Researcher: The surface this binder covers on Mini-ribonuclease 3, from Bacillota, is a loop and the helices around it, rich in arginine and lysine. The binder is a 79-residue minibinder.

Target sequence: MEKSVNLEKNLNDIKDRITKTYSNAQAIAMNPLALAYIGDGIYSDLIRKYLLGCGHQDVNLMTKTSINYVRASAQAQVIRVLLPELTETETRMFKRGRNTASQVPKNAAPADYRYATGFETLIGYLYLCGDLERMHELIVKSIDIINTHTS

Starting binder: DDYEDDDEDFDNIDESTPFGRHLRRAWRNYRRDLRQARRQARRAGGRGGRREFLHVRAELREIFIDDVADFLEEQRERQ

How do they meet?

Modeller: Binder helix 1 lies along the target's loop, from A101 to A109, and against P110 just beyond it. Helix 2 covers target A111 and Y115 and offers acidic side chains to R80, R92, K95 and R98. All structures and binding effects here are computed, and none of these binders has been made or tested. Each design is compared with the template, the best binder so far.

Researcher: What does E59F do? Binder E59, on helix 2, forms a salt bridge with target R80 and touches A111, with the acidic D112 nearby.

Modeller: It is predicted to weaken binding greatly, and the binder can no longer be placed reliably. Phenylalanine removes the like charge near D112, but losing the R80 pairing and adding a bulky ring probably cost much more.

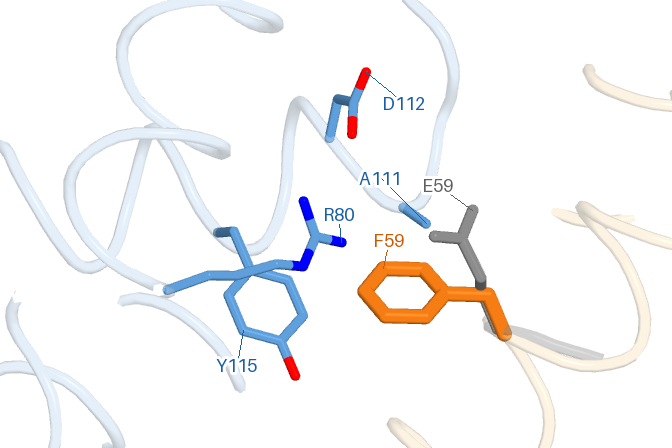
E59F laid onto the earlier pose near target R80, A111, D112 and Y115, with the old side chain gray, the new one orange and target residues blue. Here and below, any dashes link polar atoms that lie close in one sampled model; the text counts only contacts that most of the models share.

Researcher: And E77A? Farther along helix 2, E77 pairs with target R92 and sits near E88.

Modeller: Computed binding is about the same, so the template stays. Alanine makes no lasting contact. The attraction to R92 and the repulsion from E88 may roughly cancel.

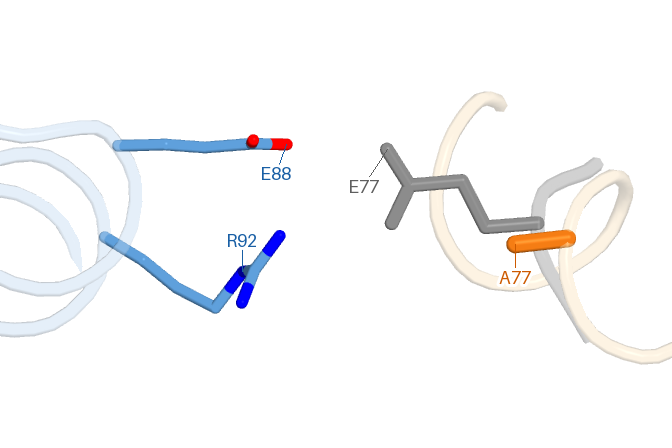
E77A with target E88 and R92.

Researcher: D66, also on helix 2, has a salt bridge to target R98. What about D66N?

Modeller: The calculation strongly disfavors it and finds no dependable binding position. Asparagine is nearly the same size as aspartate but neutral, which suggests that the negative charge is what matters here.

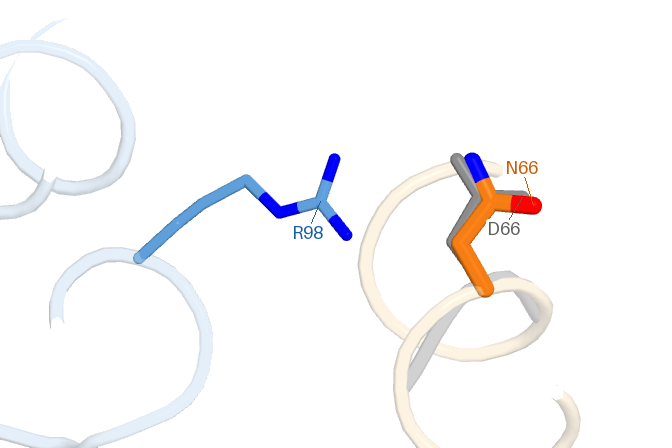
D66N laid onto the earlier pose beside target R98.

Researcher: On helix 1, R43 hydrogen bonds to the backbone of target K106. How does R43K fare?

Modeller: It scores level with the template and is not kept. Lysine has no persistent contact with the target, so that hydrogen bond seems dispensable.

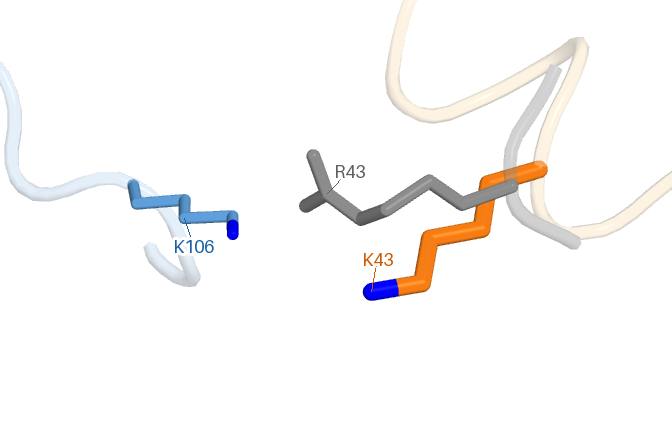
R43K beside target K106.

Researcher: V56, on helix 2, only grazes target P110. What happens with V56I?

Modeller: The predicted effect is negligible, and valine stays. The larger isoleucine does rest against P110, but this extra nonpolar contact apparently adds little.

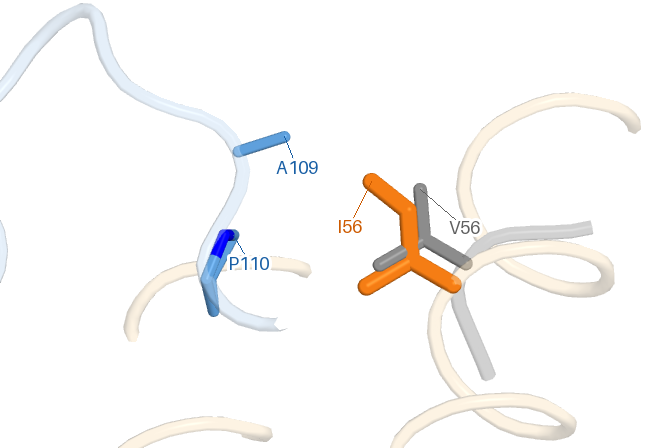
V56I with target A109 and P110.

Researcher: What of D67S? This helix 2 aspartate lies against target N99.

Modeller: Computed binding goes up, and this becomes the template. Serine only brushes N99, but contacts shift elsewhere. Binder Q36 gains contact with target K106 and a hydrogen bond to the A108 backbone, while Q40 loses its bond to K106. Binder E59 and I63 lose touch with A111, and R32 comes near the like-charged target R114. Aspartate had no salt bridge here, so a smaller, neutral residue may let the binder settle differently at little cost.

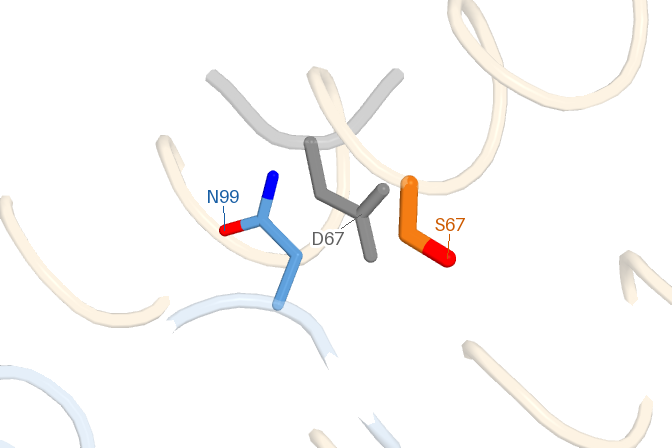
D67S beside target N99.

Researcher: How about N29Q+Q40N+L60F? On helix 1, N29 touches target A101 and Q40 hydrogen bonds to the A108 backbone. On helix 2, L60 sits against P110 and A111.

Modeller: That design scores far below the template, with its placement uncertain. The shorter asparagine might not reach the backbone, or the larger residues at 29 and 60 might crowd the target. Their effects cannot be separated.

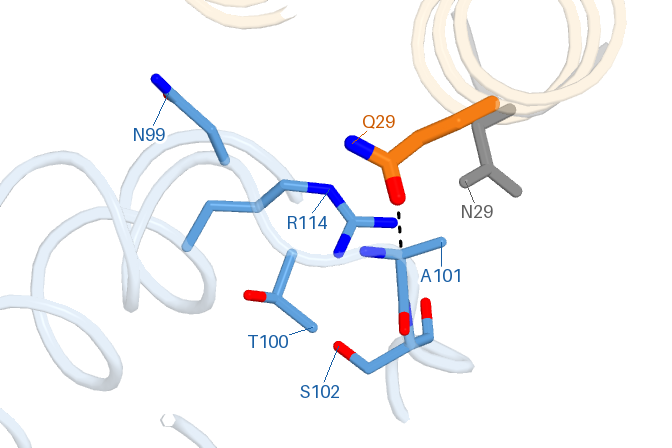
N29Q with target N99, T100, A101, S102 and R114.

Researcher: D33, on helix 1, rests on target P110 and forms a salt bridge with R114. What does D33F give?

Modeller: Computed binding drops sharply, and no trustworthy complex emerges. An aromatic ring can stack on proline in principle, but this one removes R114's acidic partner and may be too large for the space.

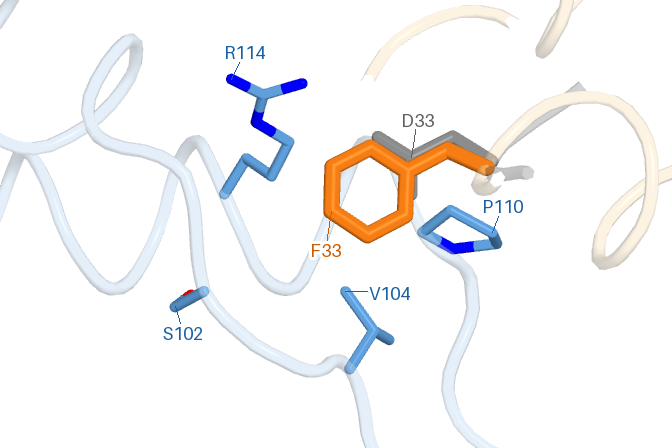
D33F with target S102, V104, P110 and R114.

Researcher: Consider N29M+Q36Y+I63S. N29 touches target A101. Q36, on helix 1, hydrogen bonds to the backbone of P105, K106 and A108 and lies against K106 and P110. I63, on helix 2, contacts R98, N99 and R114.

Modeller: The predicted effect is strongly negative, and the binding position is unresolved. Tyrosine lacks the amide with which glutamine holds the loop, and serine gives up most of isoleucine's nonpolar surface. Either could be responsible, as could the methionine.

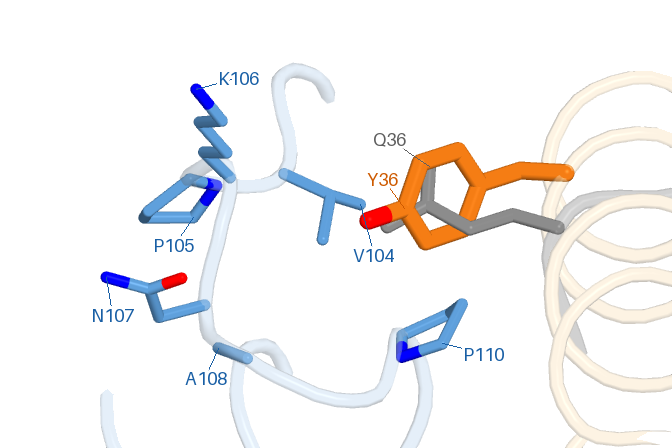
Q36Y with the target stretch from V104 to A108 and with P110.

Researcher: And N29T alone, at that same contact with target A101?

Modeller: It is predicted to strengthen binding and joins D67S in the template. Threonine keeps the A101 contact, binder R25 now touches A101 too, and binder R32 is no longer close to target R114. A compact side chain with a methyl group plausibly suits the small, nonpolar alanine. The longer glutamine and methionine appeared only alongside other edits, so their own effects are unknown.

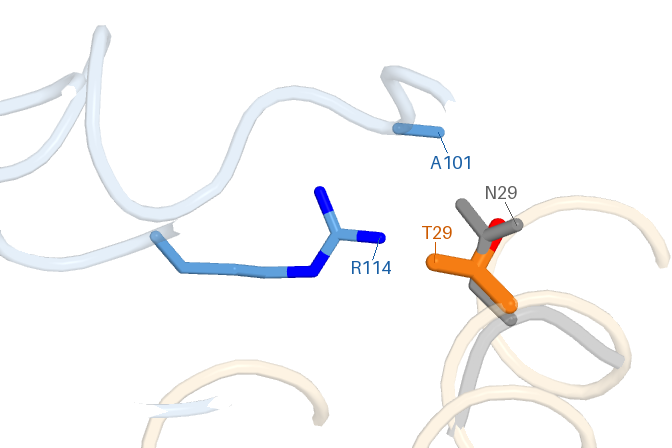
N29T with target A101 and R114.

Researcher: In this template, V56 just brushes target A111. What does V56R do?

Modeller: It is heavily disfavored by the calculation, which cannot settle on a pose. Since isoleucine was tolerated, the likely trouble is arginine's length or its positive charge on approaching an already basic surface.

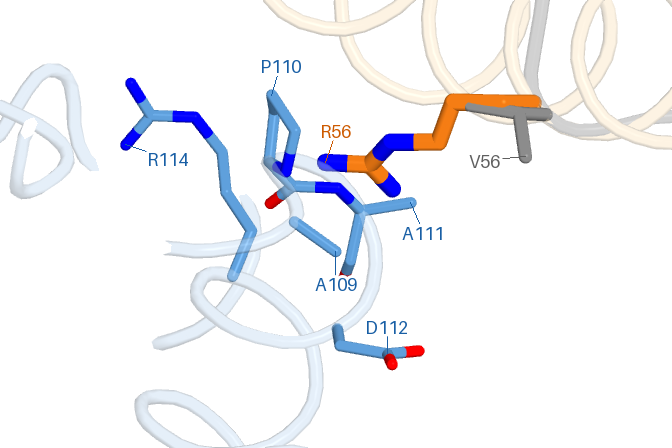
V56R laid onto the earlier pose near target A109, P110, A111, D112 and R114.

Researcher: F10 sits in a binder loop with no regular target contact. Does F10Y matter?

Modeller: Computed binding hardly moves, and the edit is dropped. Tyrosine also stays clear of the target, leaving its hydroxyl no partner there.

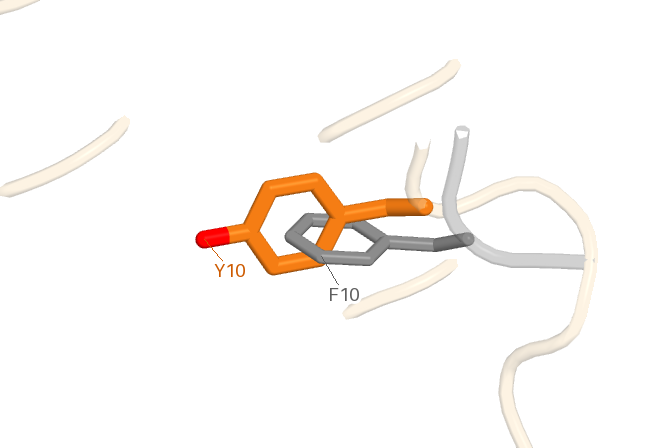
F10Y, with no target residue close enough to draw.

Researcher: Take D5N+E15T+D70M. D5 and E15 are binder loop residues off the interface. D70, on helix 2, began with salt bridges to target K95 and R98, but now only skims N99.

Modeller: This design scores above the template and replaces it, with all three edits carried forward. Methionine lies against target K95, and binder E77 regains its salt bridge with R92. N5 and T15 make no sustained contact. Methionine may suit the hydrocarbon stretch of the lysine side chain, but the edits came together and each removes a negative charge, so none can take the credit alone.

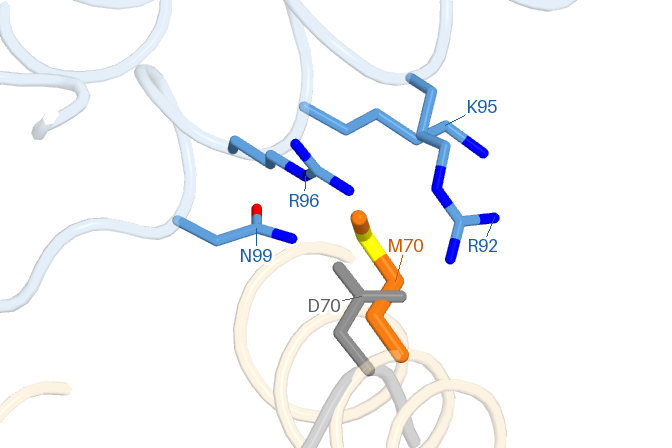
D70M with target R92, K95, R96 and N99.

Researcher: What about Q75L, at a helix 2 position that does not engage the target?

Modeller: The predicted effect is neutral, so the template stands. Leucine does not engage it either. Binder D66 gains close contact with target K95, while binder E74 loses its salt bridge with R96, and these shifts may offset each other.

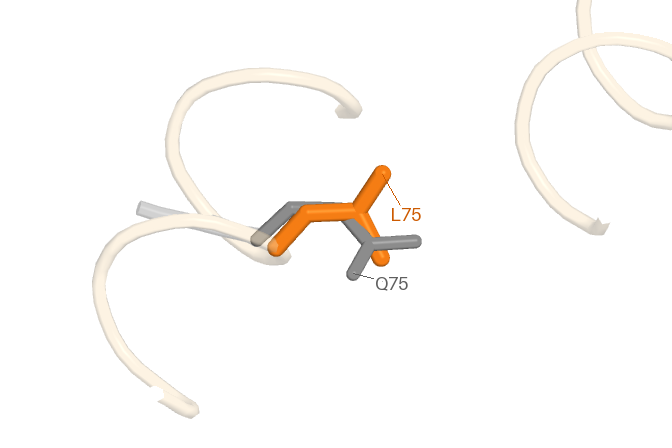
Q75L, with no target residue near enough to show.

Researcher: E52, early in helix 2, also lacks a consistent target partner. How does E52A compare?

Modeller: The calculation has no real preference, and glutamate stays. Alanine finds no partner either, so the charge here seems to matter little.

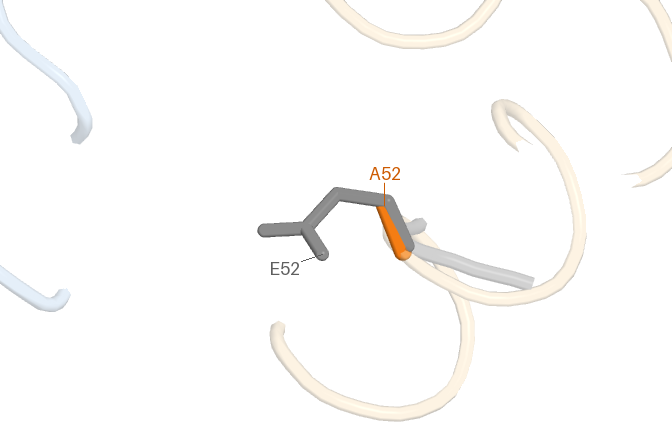
E52A, with no target residue within drawing range.

Researcher: What comes of Q40N+L60I+D66P? Q40 bonds to the backbone of target A108, L60 rests on P110 and A111, and D66 now pairs with K95 and R98.

Modeller: Together they are predicted to weaken binding severely, leaving no credible pose. Proline removes the charge that D66N suggested was important, and it also tends to break helices. That could be enough, though the other edits may contribute. Q40N has appeared in two low-scoring designs, but never alone.

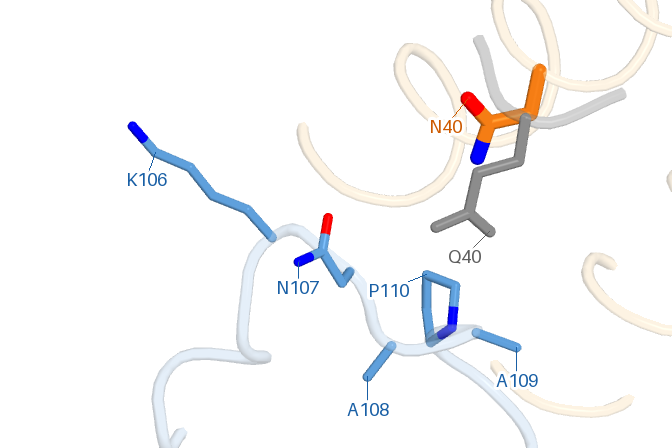
Q40N laid onto the earlier pose beside the target stretch from K106 to P110.

Researcher: And R76L? This helix 2 arginine has no stable contact with the target.

Modeller: It scores about even with the template and is not adopted. Leucine makes no such contact either, which probably explains the indifference.

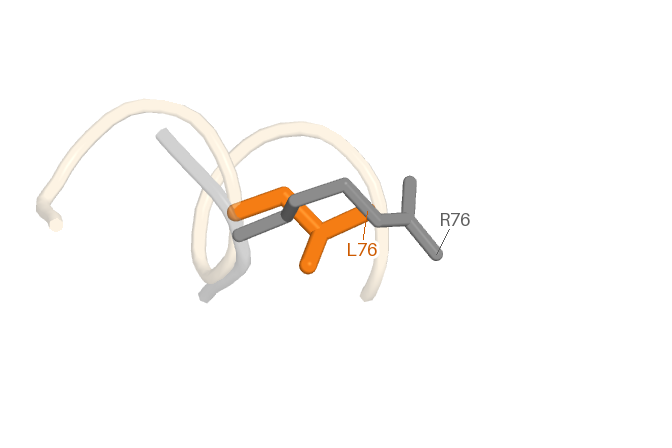
R76L, with no target residue close enough to appear.

Researcher: How does T15E+D33H+H55R turn out? T15, in the loop, and H55, on helix 2, are off the interface, while D33 touches target P110 and pairs with R114.

Modeller: Computed binding goes down steeply, and the binder's position becomes unreliable. As with D33F, a ring replaces the acid facing R114, making D33H the likeliest cause. The restored glutamate and the added arginine cannot be ruled out.

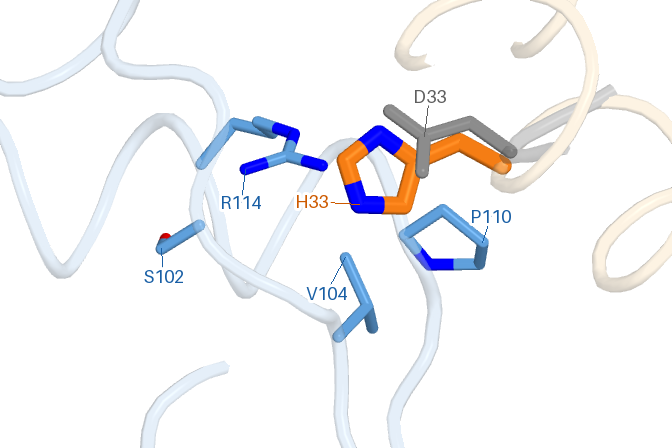
D33H laid onto the earlier pose near target S102, V104, P110 and R114.

Researcher: Which design is best overall?

Modeller: The template carrying D5N+E15T+N29T+D67S+D70M. It scores far above the starting binder, and its interface is predicted with confidence.

Final binder: DDYENDDEDFDNIDTSTPFGRHLRRAWRTYRRDLRQARRQARRAGGRGGRREFLHVRAELREIFIDSVAMFLEEQRERQ

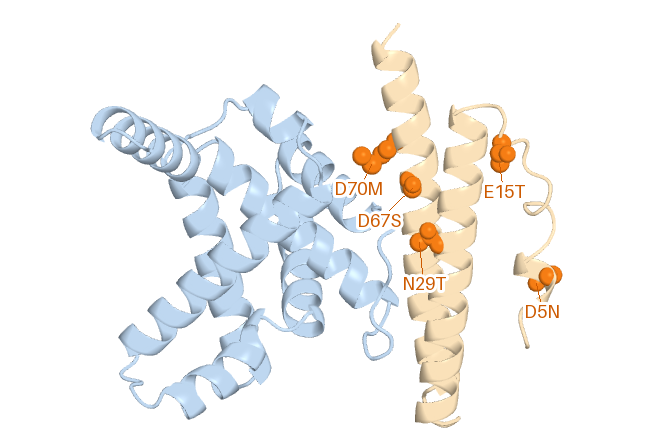
The final complex, with the target pale blue, the binder pale orange and side chains that differ from the start as orange spheres.

Researcher: So what does this target want from a binder?

Modeller: The predictions favor acids at particular positions: binder D33 facing target R114, E59 facing R80, and D66 facing K95 and R98. Negative charge is not needed everywhere. The pairings of binder E74 with R96 and E77 with R92 look less important, and the best design has neutral residues at 67 and 70, a small serine by target N99 and a methionine along K95.

At the target's loop, the favored arrangement has a compact binder T29, with R25, against A101, and glutamines at 36 and 40 bonding to the backbone. Nonpolar binder A37 and L60 cover target P110, L60 also meets A111, and I63 lies against R98, N99 and R114. The case for Q36, Q40, L60 and I63 rests on contacts and combined edits, and A37 was never varied.

The calculations argue against rings at binder positions 33 and 59, a neutral residue or proline at 66, and arginine at 56. Single edits away from the interface, at 10, 52, 75 and 76, leave predicted binding essentially unchanged.